Mutations in a minibinder directed at a Sphingopyxis DUF3299 protein

A histidine stands out from one β-strand of the target, offering both a ring to pack against and nitrogens for hydrogen bonding. Leucines lie beside it, and a loop bearing two tyrosines forms another part of the site. The target is a DUF3299 domain-containing protein from an unclassified Sphingopyxis, and the binder has 69 residues. All structures and outcomes described here are computed predictions, not measurements.

Target sequence: MSANRWLRAALGALLLLGAAPALAHGEGDHADVSDDPHWALLAKVAVSQAPPDYQYRARIPADVLALAGEDLTIGGYAVLLGQDAESDHFLLSRSSPDCPYHAAARPNEVIEVHLAKAERLPLGREIRVTGRFGLQQNGHAGLFFRLESGGRP

Starting binder sequence: MKKIYDDEDKLIFIFHKDNYLIDFYKDDKNRKYALLYKRDDDEITFLSAIEVEDEDIEKVIKKFKKIIK

The two are predicted to dock like this:
């Protein structure tokens, strides 16, 4: 008797999780761009680099500042910094580096990721990364966003 | 090719009529990288990165040669 109530509640949650994102990707839009809504938030950061000193400058709005120090889970595409796909340090990009229709990444579309332990990174498909979000102001080669993944296997 | 910034922790080269930029960067574990950007006016786009042993600009440009047009 009670099992039917628990099953209905579980089915309700599954339906909510499964309904919307797959259909949005089925419209013939390019599959090489993440639909994770955090990218729209991070896109509010305006980054420029100009003469005479060519320093990277960013305007960081308050709702992005509020993410600093928080745990964040975000989907994107791994970009290797070295030649080995087993890595503890890589870039997470909103767009796949293989996409011919999108610029590889604007500075607000890239996150520097540090893992506590090297892991084999799937390439060419979207992955999800969880870590503590941080901001890195000026001097990190135009990499303003950081994720530190600490001990989440 | 012009060296446009040279400081203890920051080294930047610009080249190809100011259309490309290489930024040498060192992480918290002292691992060294070269990051390649394309410039269009004041906007930049990240193209590629490699880990390096030293800040040898000519060696790094050679490694990025297929990307630089």
């Amino acid at each position: 008797m009670s099992a039917n109530r628990w099953l209905r509640a579980a089915l309700g949650a599954l339906l909510l999780l499964g309904a919307a994102p797959a259909l949005a990707h089925g419209e013939g839009d390019h599959a090489d761009v993440s639909d994770d809504p955090h990218w729209a938030l991070l896109a509010k950061v305006a980054v420029s680099q100009a003469p005479p000193d060519y320093q990277y400058r960013a305007r960081i709005p308050a709702d992005v500042l509020a993410l600093a120090g928080e745990d964040l889970t975000i989907g994107g595409y791994a970009v290797l910094l070295g030649q080995d796909a087993e890595s503890d340090h890589f870039l997470l990009s909103r767009s796949s580096p293989d996409c011919p229709y999108h610029a590889a990444a604007r500075p607000n579309e890239v996150i520097e990721v540090h893992l506590a332990k090297a892991e084999r990174l799937p390439l060419g498909r979207e992955i999800r990364v969880t870590g503590r979000f941080g901001l890195q102001q000026n001097g990190h080669a135009g990499l303003f966003f950081r994720l530190e993944s600490g001990g989440r296997p | 090719m012009k060296k446009i910034y040279d400081d203890e922790d920051k080294l930047i080269f610009i080249f190809h009529k100011d259309n490309y930029l290489i930024d040498f960067y060192k992480d918290d574990k002292n691992r060294k990288y070269a990051l390649l950007y394309k410039r269009d006016d004041d906007e930049i786009t990240f193209l590629s990165a490699i880990e390096v042993e030293d800040e040898d600009i000519e060696k790094v440009i050679k490694k990025f040669k297929k990307i630089i047009k």

The binder meets the site with a five-stranded β-sheet. Every mutation is in the binder, and each variant is made from, and compared with, the best design so far.

The first variant combines Leu35Ile and Tyr37Phe on strand 4. Leu35 rests against target Leu143, and Tyr37 hydrogen-bonds to the backbone of target Ala141. Scored against the target, it shows a predicted loss in affinity. No reliable bound arrangement emerges. Removing the hydroxyl or moving the aliphatic branch closer to the backbone could each be responsible.

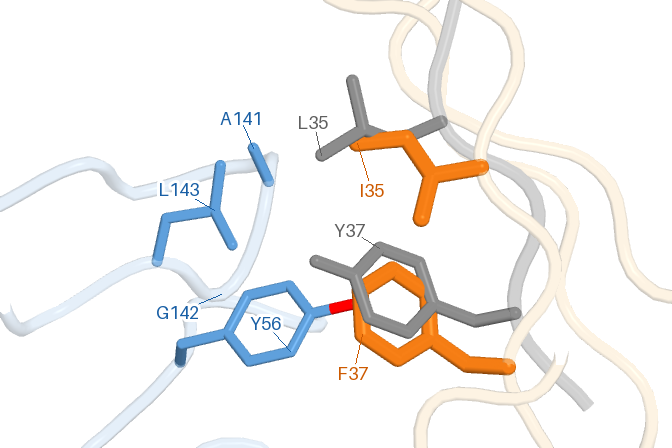
Tyr37Phe and Leu35Ile near target Ala141 and Leu143, with old side chains gray, new ones orange and target residues blue. Each close-up shows one of several predicted models, with close polar atoms joined by dashes; the discussion ignores those that don't recur across predictions.

Leu35Met and Arg39Gln change the same leucine and a strand 4 arginine that hydrogen-bonds to target Gln49 and lies against target Tyr54. Their predicted effect on binding is a reduction. The binder's placement is uncertain, but glutamine may be too short to serve both partners, and flexible methionine may fit less snugly than leucine.

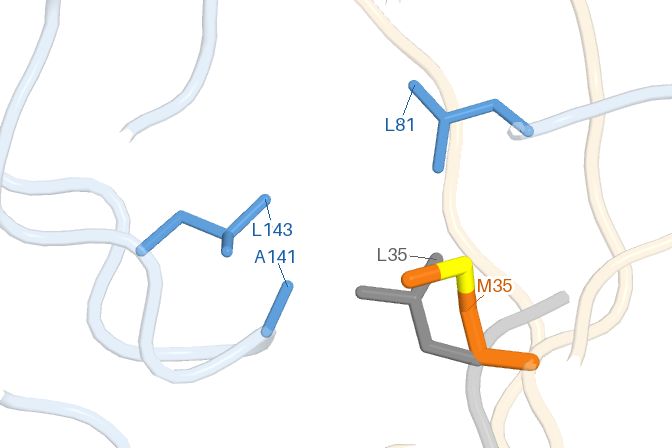
Leu35Met with target Leu81, Ala141 and Leu143.

Leu35Met is next paired with Ile14Phe, at a strand 2 position touching target Tyr54. These changes decrease the binder's predicted affinity. Without a dependable model of the complex, crowding by the new ring cannot be distinguished from an effect of methionine.

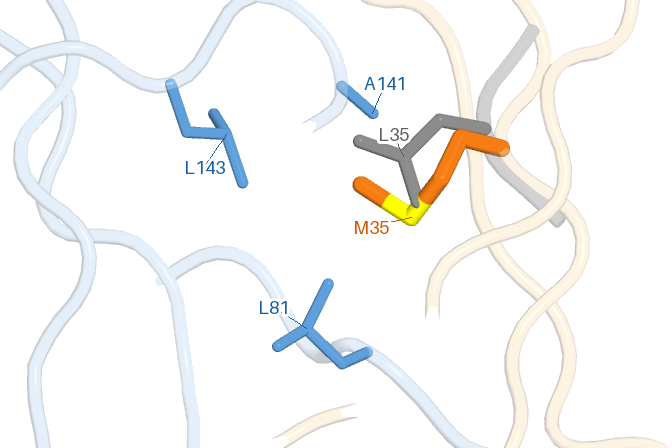
Position 35 as leucine and methionine, beside target Leu81, Ala141 and Leu143.

Arg39Met comes with Phe46Glu on strand 5. Phe46 sets its ring against target Val79 and Leu91 while its backbone pairs with target Ala105. The variant shows a large loss in predicted affinity and has no well-defined position on the target. Burying a carboxylate among nonpolar residues is probably costly, and methionine cannot reproduce the arginine's hydrogen bond.

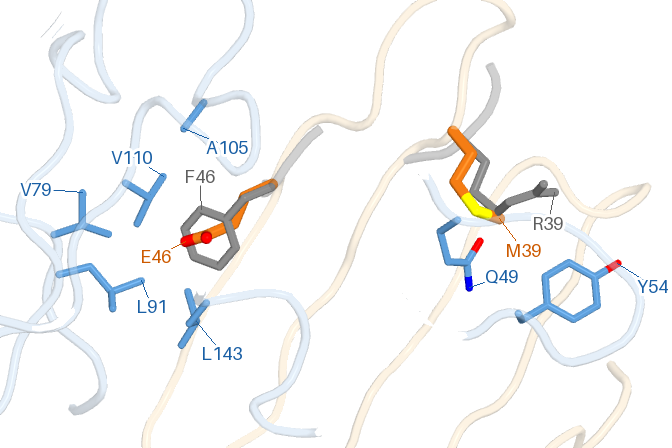
Phe46Glu and Arg39Met laid onto the earlier pose, with target Gln49, Tyr54, Val79 and Leu91.

Leu21Met alters a strand 3 residue that only grazes target Gln49 and Tyr56, while Ile44Lys replaces a strand 5 residue nestled against both and against target Pro107. The computed effect is weaker binding. The new contacts are uncertain, though a charged lysine plausibly suits this ring-lined spot less well than isoleucine.

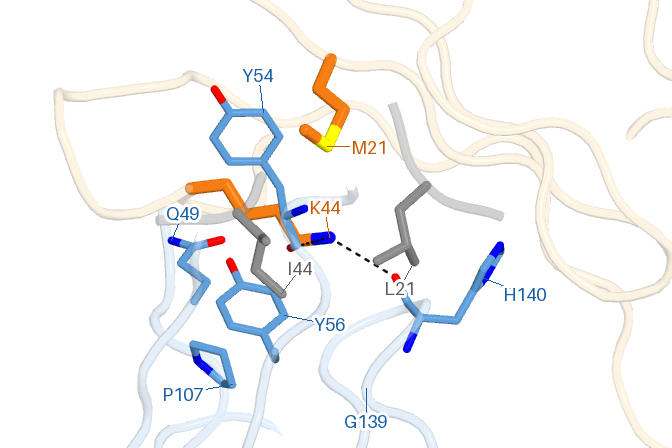
Ile44Lys and Leu21Met near target Gln49, Tyr56 and Pro107.

Ile4Val and Ile14Met, on strands 1 and 2, change residues that both lean on target Tyr54. Together they leave predicted affinity about the same. Both replacements still reach the tyrosine, suggesting that it accepts nonpolar partners of different shapes. Neither is kept.

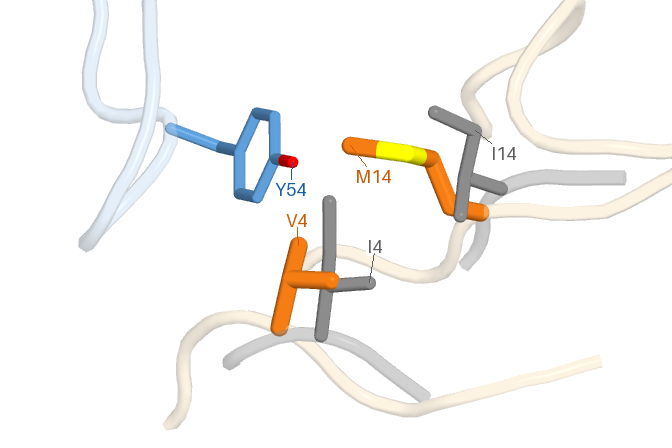
Ile4Val and Ile14Met beside target Tyr54.

On strand 5, Glu43Tyr replaces a residue at the fringe of target Arg106, and Leu47Ser replaces one touching target Ala104. This variant gives a large predicted loss in affinity, with no trustworthy bound structure. Losing a negative charge near the arginine, or nonpolar cover over the alanine, may contribute.

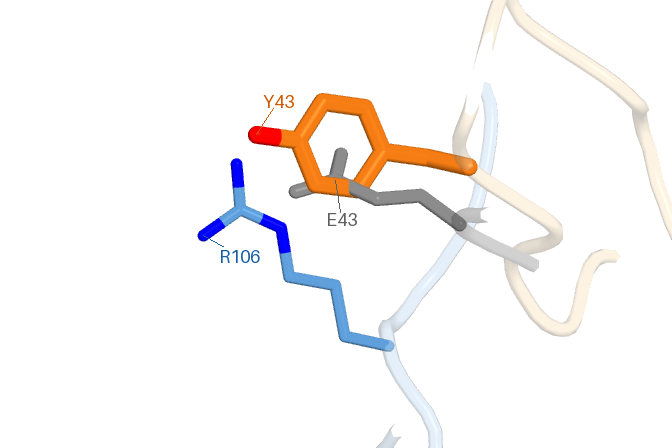
Glu43Tyr beside target Arg106.

The next variant carries Tyr25Phe, Asp28Glu and Leu47Phe. Tyr25, on strand 3, hydrogen-bonds to target Glu112 and contacts target His140 and Ala141, while the loop residue Asp28 forms a salt bridge with target Arg146. The predicted effect is roughly neutral. Phe25 loses the glutamate but retains its other partners, Glu28 preserves the bridge, and Phe47 still covers target Ala104. The Tyr25 hydroxyl seems dispensable in this combination, and the starting design stays in place.

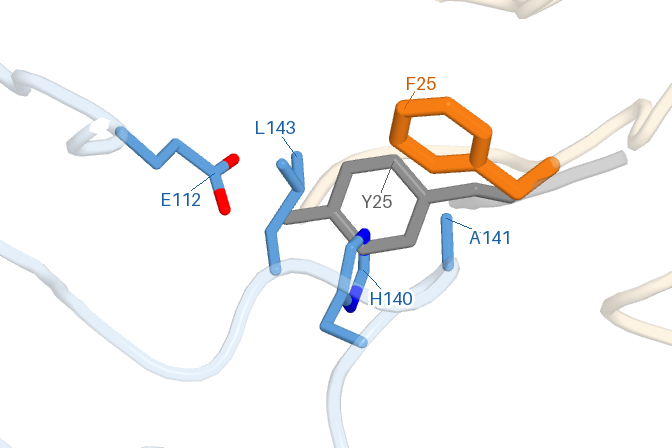
Tyr25Phe among target Glu112, His140, Ala141 and Leu143.

Ile4Val, Leu35Gly and Phe46Tyr alter the side chains facing target Tyr54, Leu143 and the Val79–Leu91 patch, respectively. They sharply decrease predicted affinity, and the binder cannot be placed with confidence. Glycine removes packing and tends to destabilize strands, while tyrosine brings a hydroxyl to a nonpolar surface. Either seems a likelier cause than the previously tolerated valine.

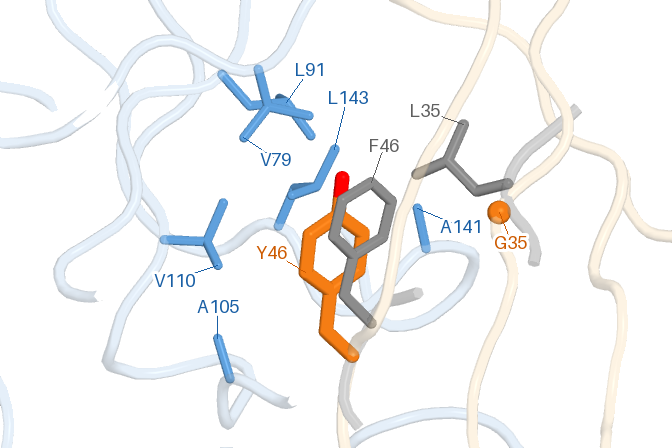
Phe46Tyr and Leu35Gly with target Val79, Leu91 and Leu143.

Lys10Glu, Asp27Asn and Asp42Tyr follow. Lys10 on strand 2 brushes target Gln55 and Asn138, and Asp27 on strand 3 hydrogen-bonds to the target's strand histidine, His89. Asp42, in a loop, pairs its backbone with target Gln49 and touches target Ala50. The result is a large loss in computed affinity. No clear pose is available, but a weaker histidine interaction or a distorted loop could account for it.

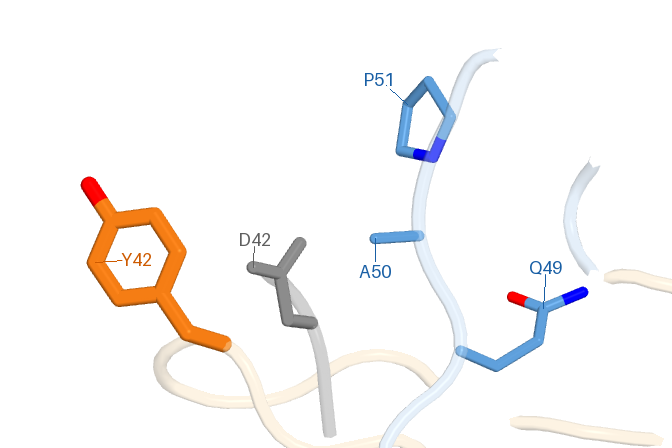
Asp42Tyr laid onto the earlier pose, beside target Gln49, Ala50 and Pro51.

Glu58Lys and Lys65Glu reverse two charges on the binder's helix, where neither residue has a steady target contact. Their predicted effect on binding is a large improvement, and both are carried forward. The new side chains also lack steady partners, yet the pose shifts. Binder Lys3 and Tyr5 gain backbone hydrogen bonds with target Leu135, while binder Ile4 leaves target Tyr54. The effect appears indirect, since contacts at the mutated positions do not explain it.

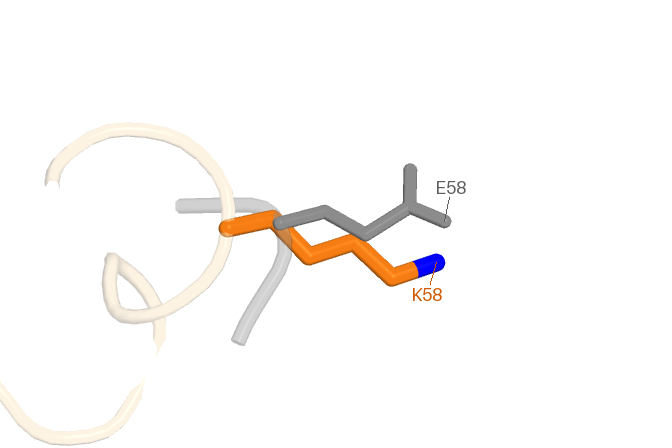
Glu58Lys, with no target residue close enough to be drawn.

On this background come Glu51Pro in strand 5 and Val60Leu and Lys63Asn in the helix. Glu51 pairs its backbone with target Leu81, Val60 has no regular target partner, and Lys63 touches target Trp6. The changes greatly decrease predicted affinity. Pro51 lies against target Gly82 and Gln83, and the backbone pairing is gone. Proline lacks an amide hydrogen and fits poorly in strands, making it a plausible cause, although the helix mutations may contribute.

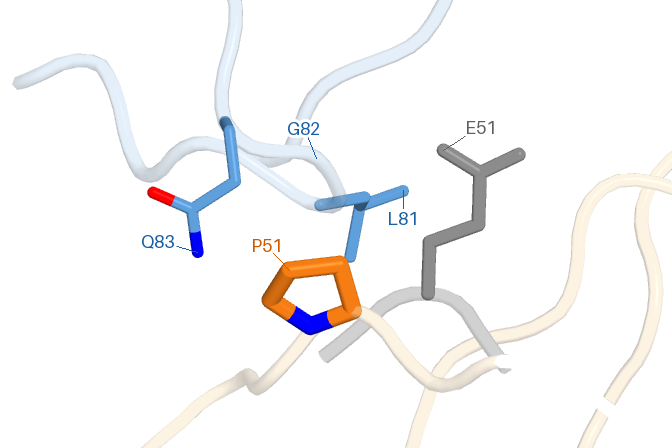
Glu51Pro beside target Leu81, Gly82 and Gln83.

Asp28Glu and Leu35Met revisit the salt bridge to target Arg146 and the contact with target Leu143. The variant shows a large predicted drop in affinity. Glu28 loses the bridge and sits near the like charge of target Glu148, Met35 turns to target Leu81, and the binder shifts away from target Leu135. Because Glu28 was tolerated earlier and every variant containing Met35 fares worse, methionine is the stronger suspect.

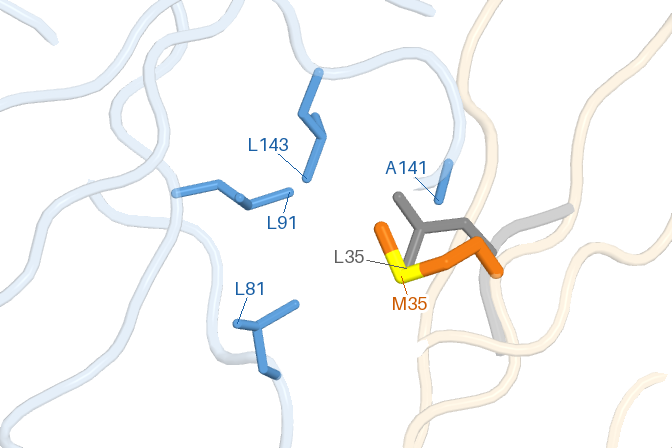
Leu35Met among target Leu81, Leu91, Ala141 and Leu143.

Tyr5Glu is combined with Phe46Leu, which shrinks the side chain facing target Val79 and Leu91. Tyr5, on strand 1, contacts target Gly134 and Arg146, hydrogen-bonds to target Glu148, and pairs its backbone with target Leu135 and Gln137. The modelled effect on binding is about neutral, and neither mutation is kept. Both positions lose their side-chain contacts but retain their backbone hydrogen bonds, which may matter more here.

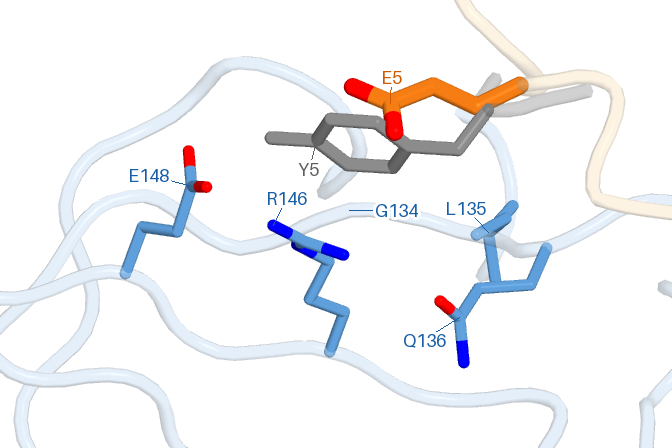
Tyr5Glu with target Gly134, Leu135, Arg146 and Glu148.

Asp23Glu and Arg31Lys both preserve charge. Asp23 on strand 3 hydrogen-bonds to target Tyr56 and touches target Ala141, while Arg31 on strand 4 forms a salt bridge with target Asp88. The pair strongly decreases predicted affinity and leaves the binding mode unresolved. At least one position probably depends on side-chain length and geometry as well as charge.

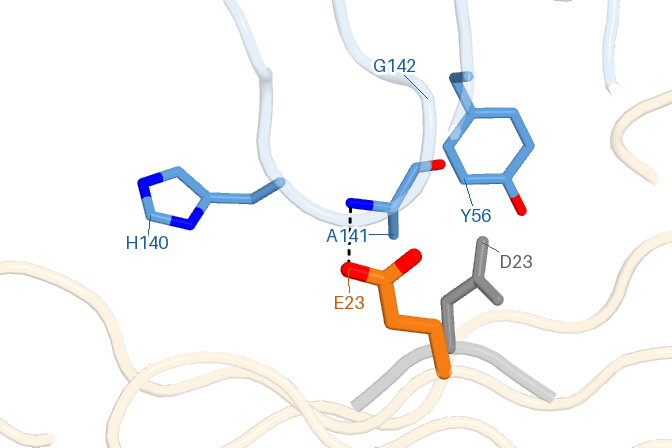
Asp23Glu near target Tyr56, His140, Ala141 and Gly142.

The next variant combines Lys10Val, Glu43Asp and Glu51Gln. In the best design so far, Lys10 touches target His140, Glu43 forms a salt bridge with target Arg106, and Glu51 pairs with the backbone of target Leu81. Scored against the target, it gains predicted affinity, and all three mutations are retained. Val10 meets target Ala141, while Asp43 and Gln51 preserve their predecessors' interactions. The pose shifts, giving up the pairing of binder Lys3 and Tyr5 with target Leu135 and bringing binder Ile4 and Asp18 to target Tyr54. Valine's preference for strands may help, but no single mutation can be credited.

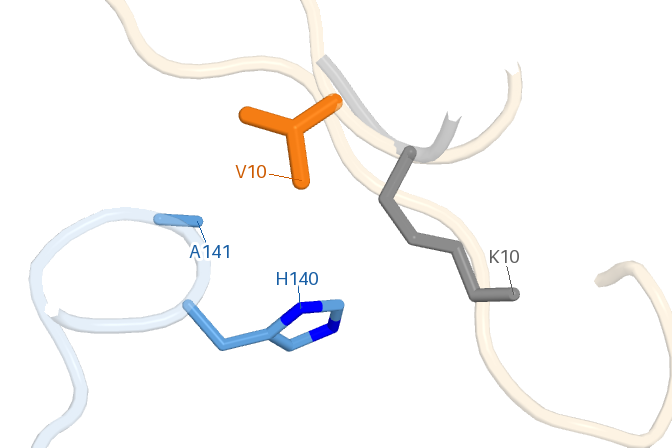
Lys10Val near target His140 and Ala141, with the earlier binder laid onto the variant's pose.

Asp28Gln is then tried with Phe46Leu. Asp28 now has no persistent target contact, whereas Phe46 lies against target Val79, Leu91 and Val110. The predicted effect on binding is an improvement, and both are carried forward. Gln28 remains without a partner, and Leu46 keeps the backbone bond to target Ala105 but loses the ring's packing. These contacts do not explain the gain, though they again suggest that the ring is unnecessary.

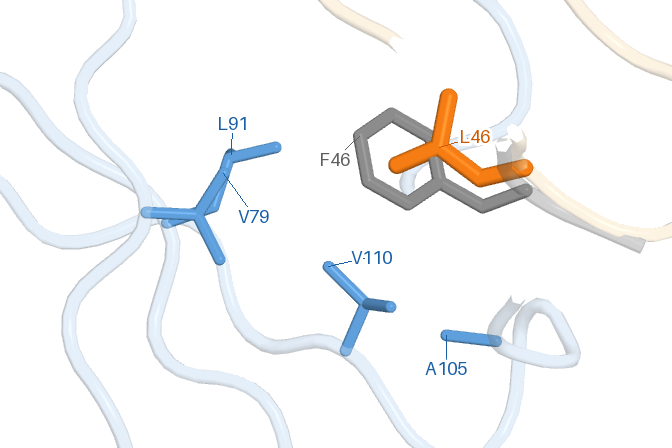
Phe46Leu with target Val79, Leu91, Ala105 and Val110.

Ile14Gln and Tyr37Phe alter an isoleucine touching target Tyr54 and a tyrosine that lies along target Ala141 and Gly142, bonding to the alanine's backbone. They greatly decrease the binder's predicted affinity. Gln14 makes only glancing contact with target Gln49 and Tyr54, and Phe37 retains only the glycine. Both losses may matter. Each variant containing Tyr37Phe fares worse, but neither isolates it.

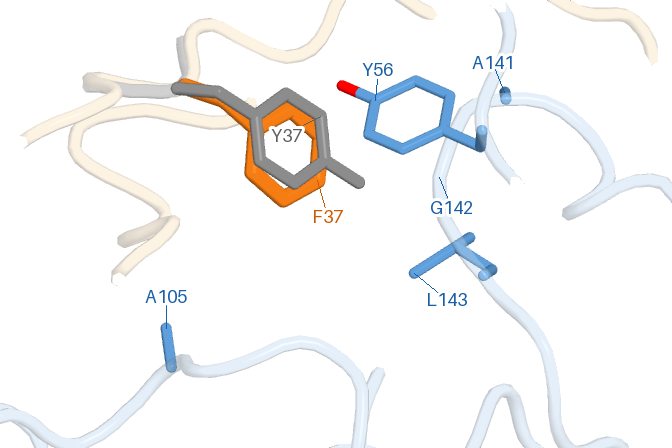
Tyr37Phe near target Tyr56, Ala141, Gly142 and Leu143.

The best design overall carries Lys10Val, Asp28Gln, Glu43Asp, Phe46Leu, Glu51Gln, Glu58Lys and Lys65Glu. Its predicted binding is far better than that of the starting design, and its interface is modelled with confidence.

Final binder sequence: MKKIYDDEDVLIFIFHKDNYLIDFYKDQKNRKYALLYKRDDDDITLLSAIQVEDEDIKKVIKKFEKIIK

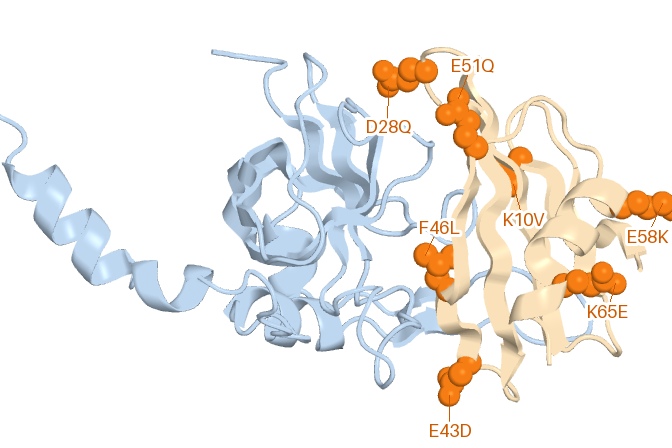
The final complex, with the target pale blue, the binder pale orange and side chains that differ from the start as orange spheres.

For this target, the predictions favor a sheet that combines nonpolar packing with closely fitted polar groups. Binder Leu35 covers target Leu143, Tyr37 bonds to the backbone of target Ala141, and Ile44 meets target Tyr56 and Pro107. Aliphatic residues at binder positions 4 and 14 suit target Tyr54. The favored design also keeps Asp23 for target Tyr56, Tyr25, Asp27 and Tyr33 around target His89, and Lys29 and Arg31 opposite target Asp88. Binder positions 42, 46 and 51 supply backbone hydrogen bonds, with leucine sufficient at 46 and glutamine accepted at 51. The paired helix charge reversals are favored too, for reasons the contacts leave open.

The predictions disfavor variants that replace Leu35, remove the Tyr37 hydroxyl, put charge at 44 or 46, place glutamine at 14 or proline at 51, or disturb Asp23, Asp27, Arg31 or Arg39, even conservatively. Because every variant combines mutations, each of these single-position preferences remains an inference.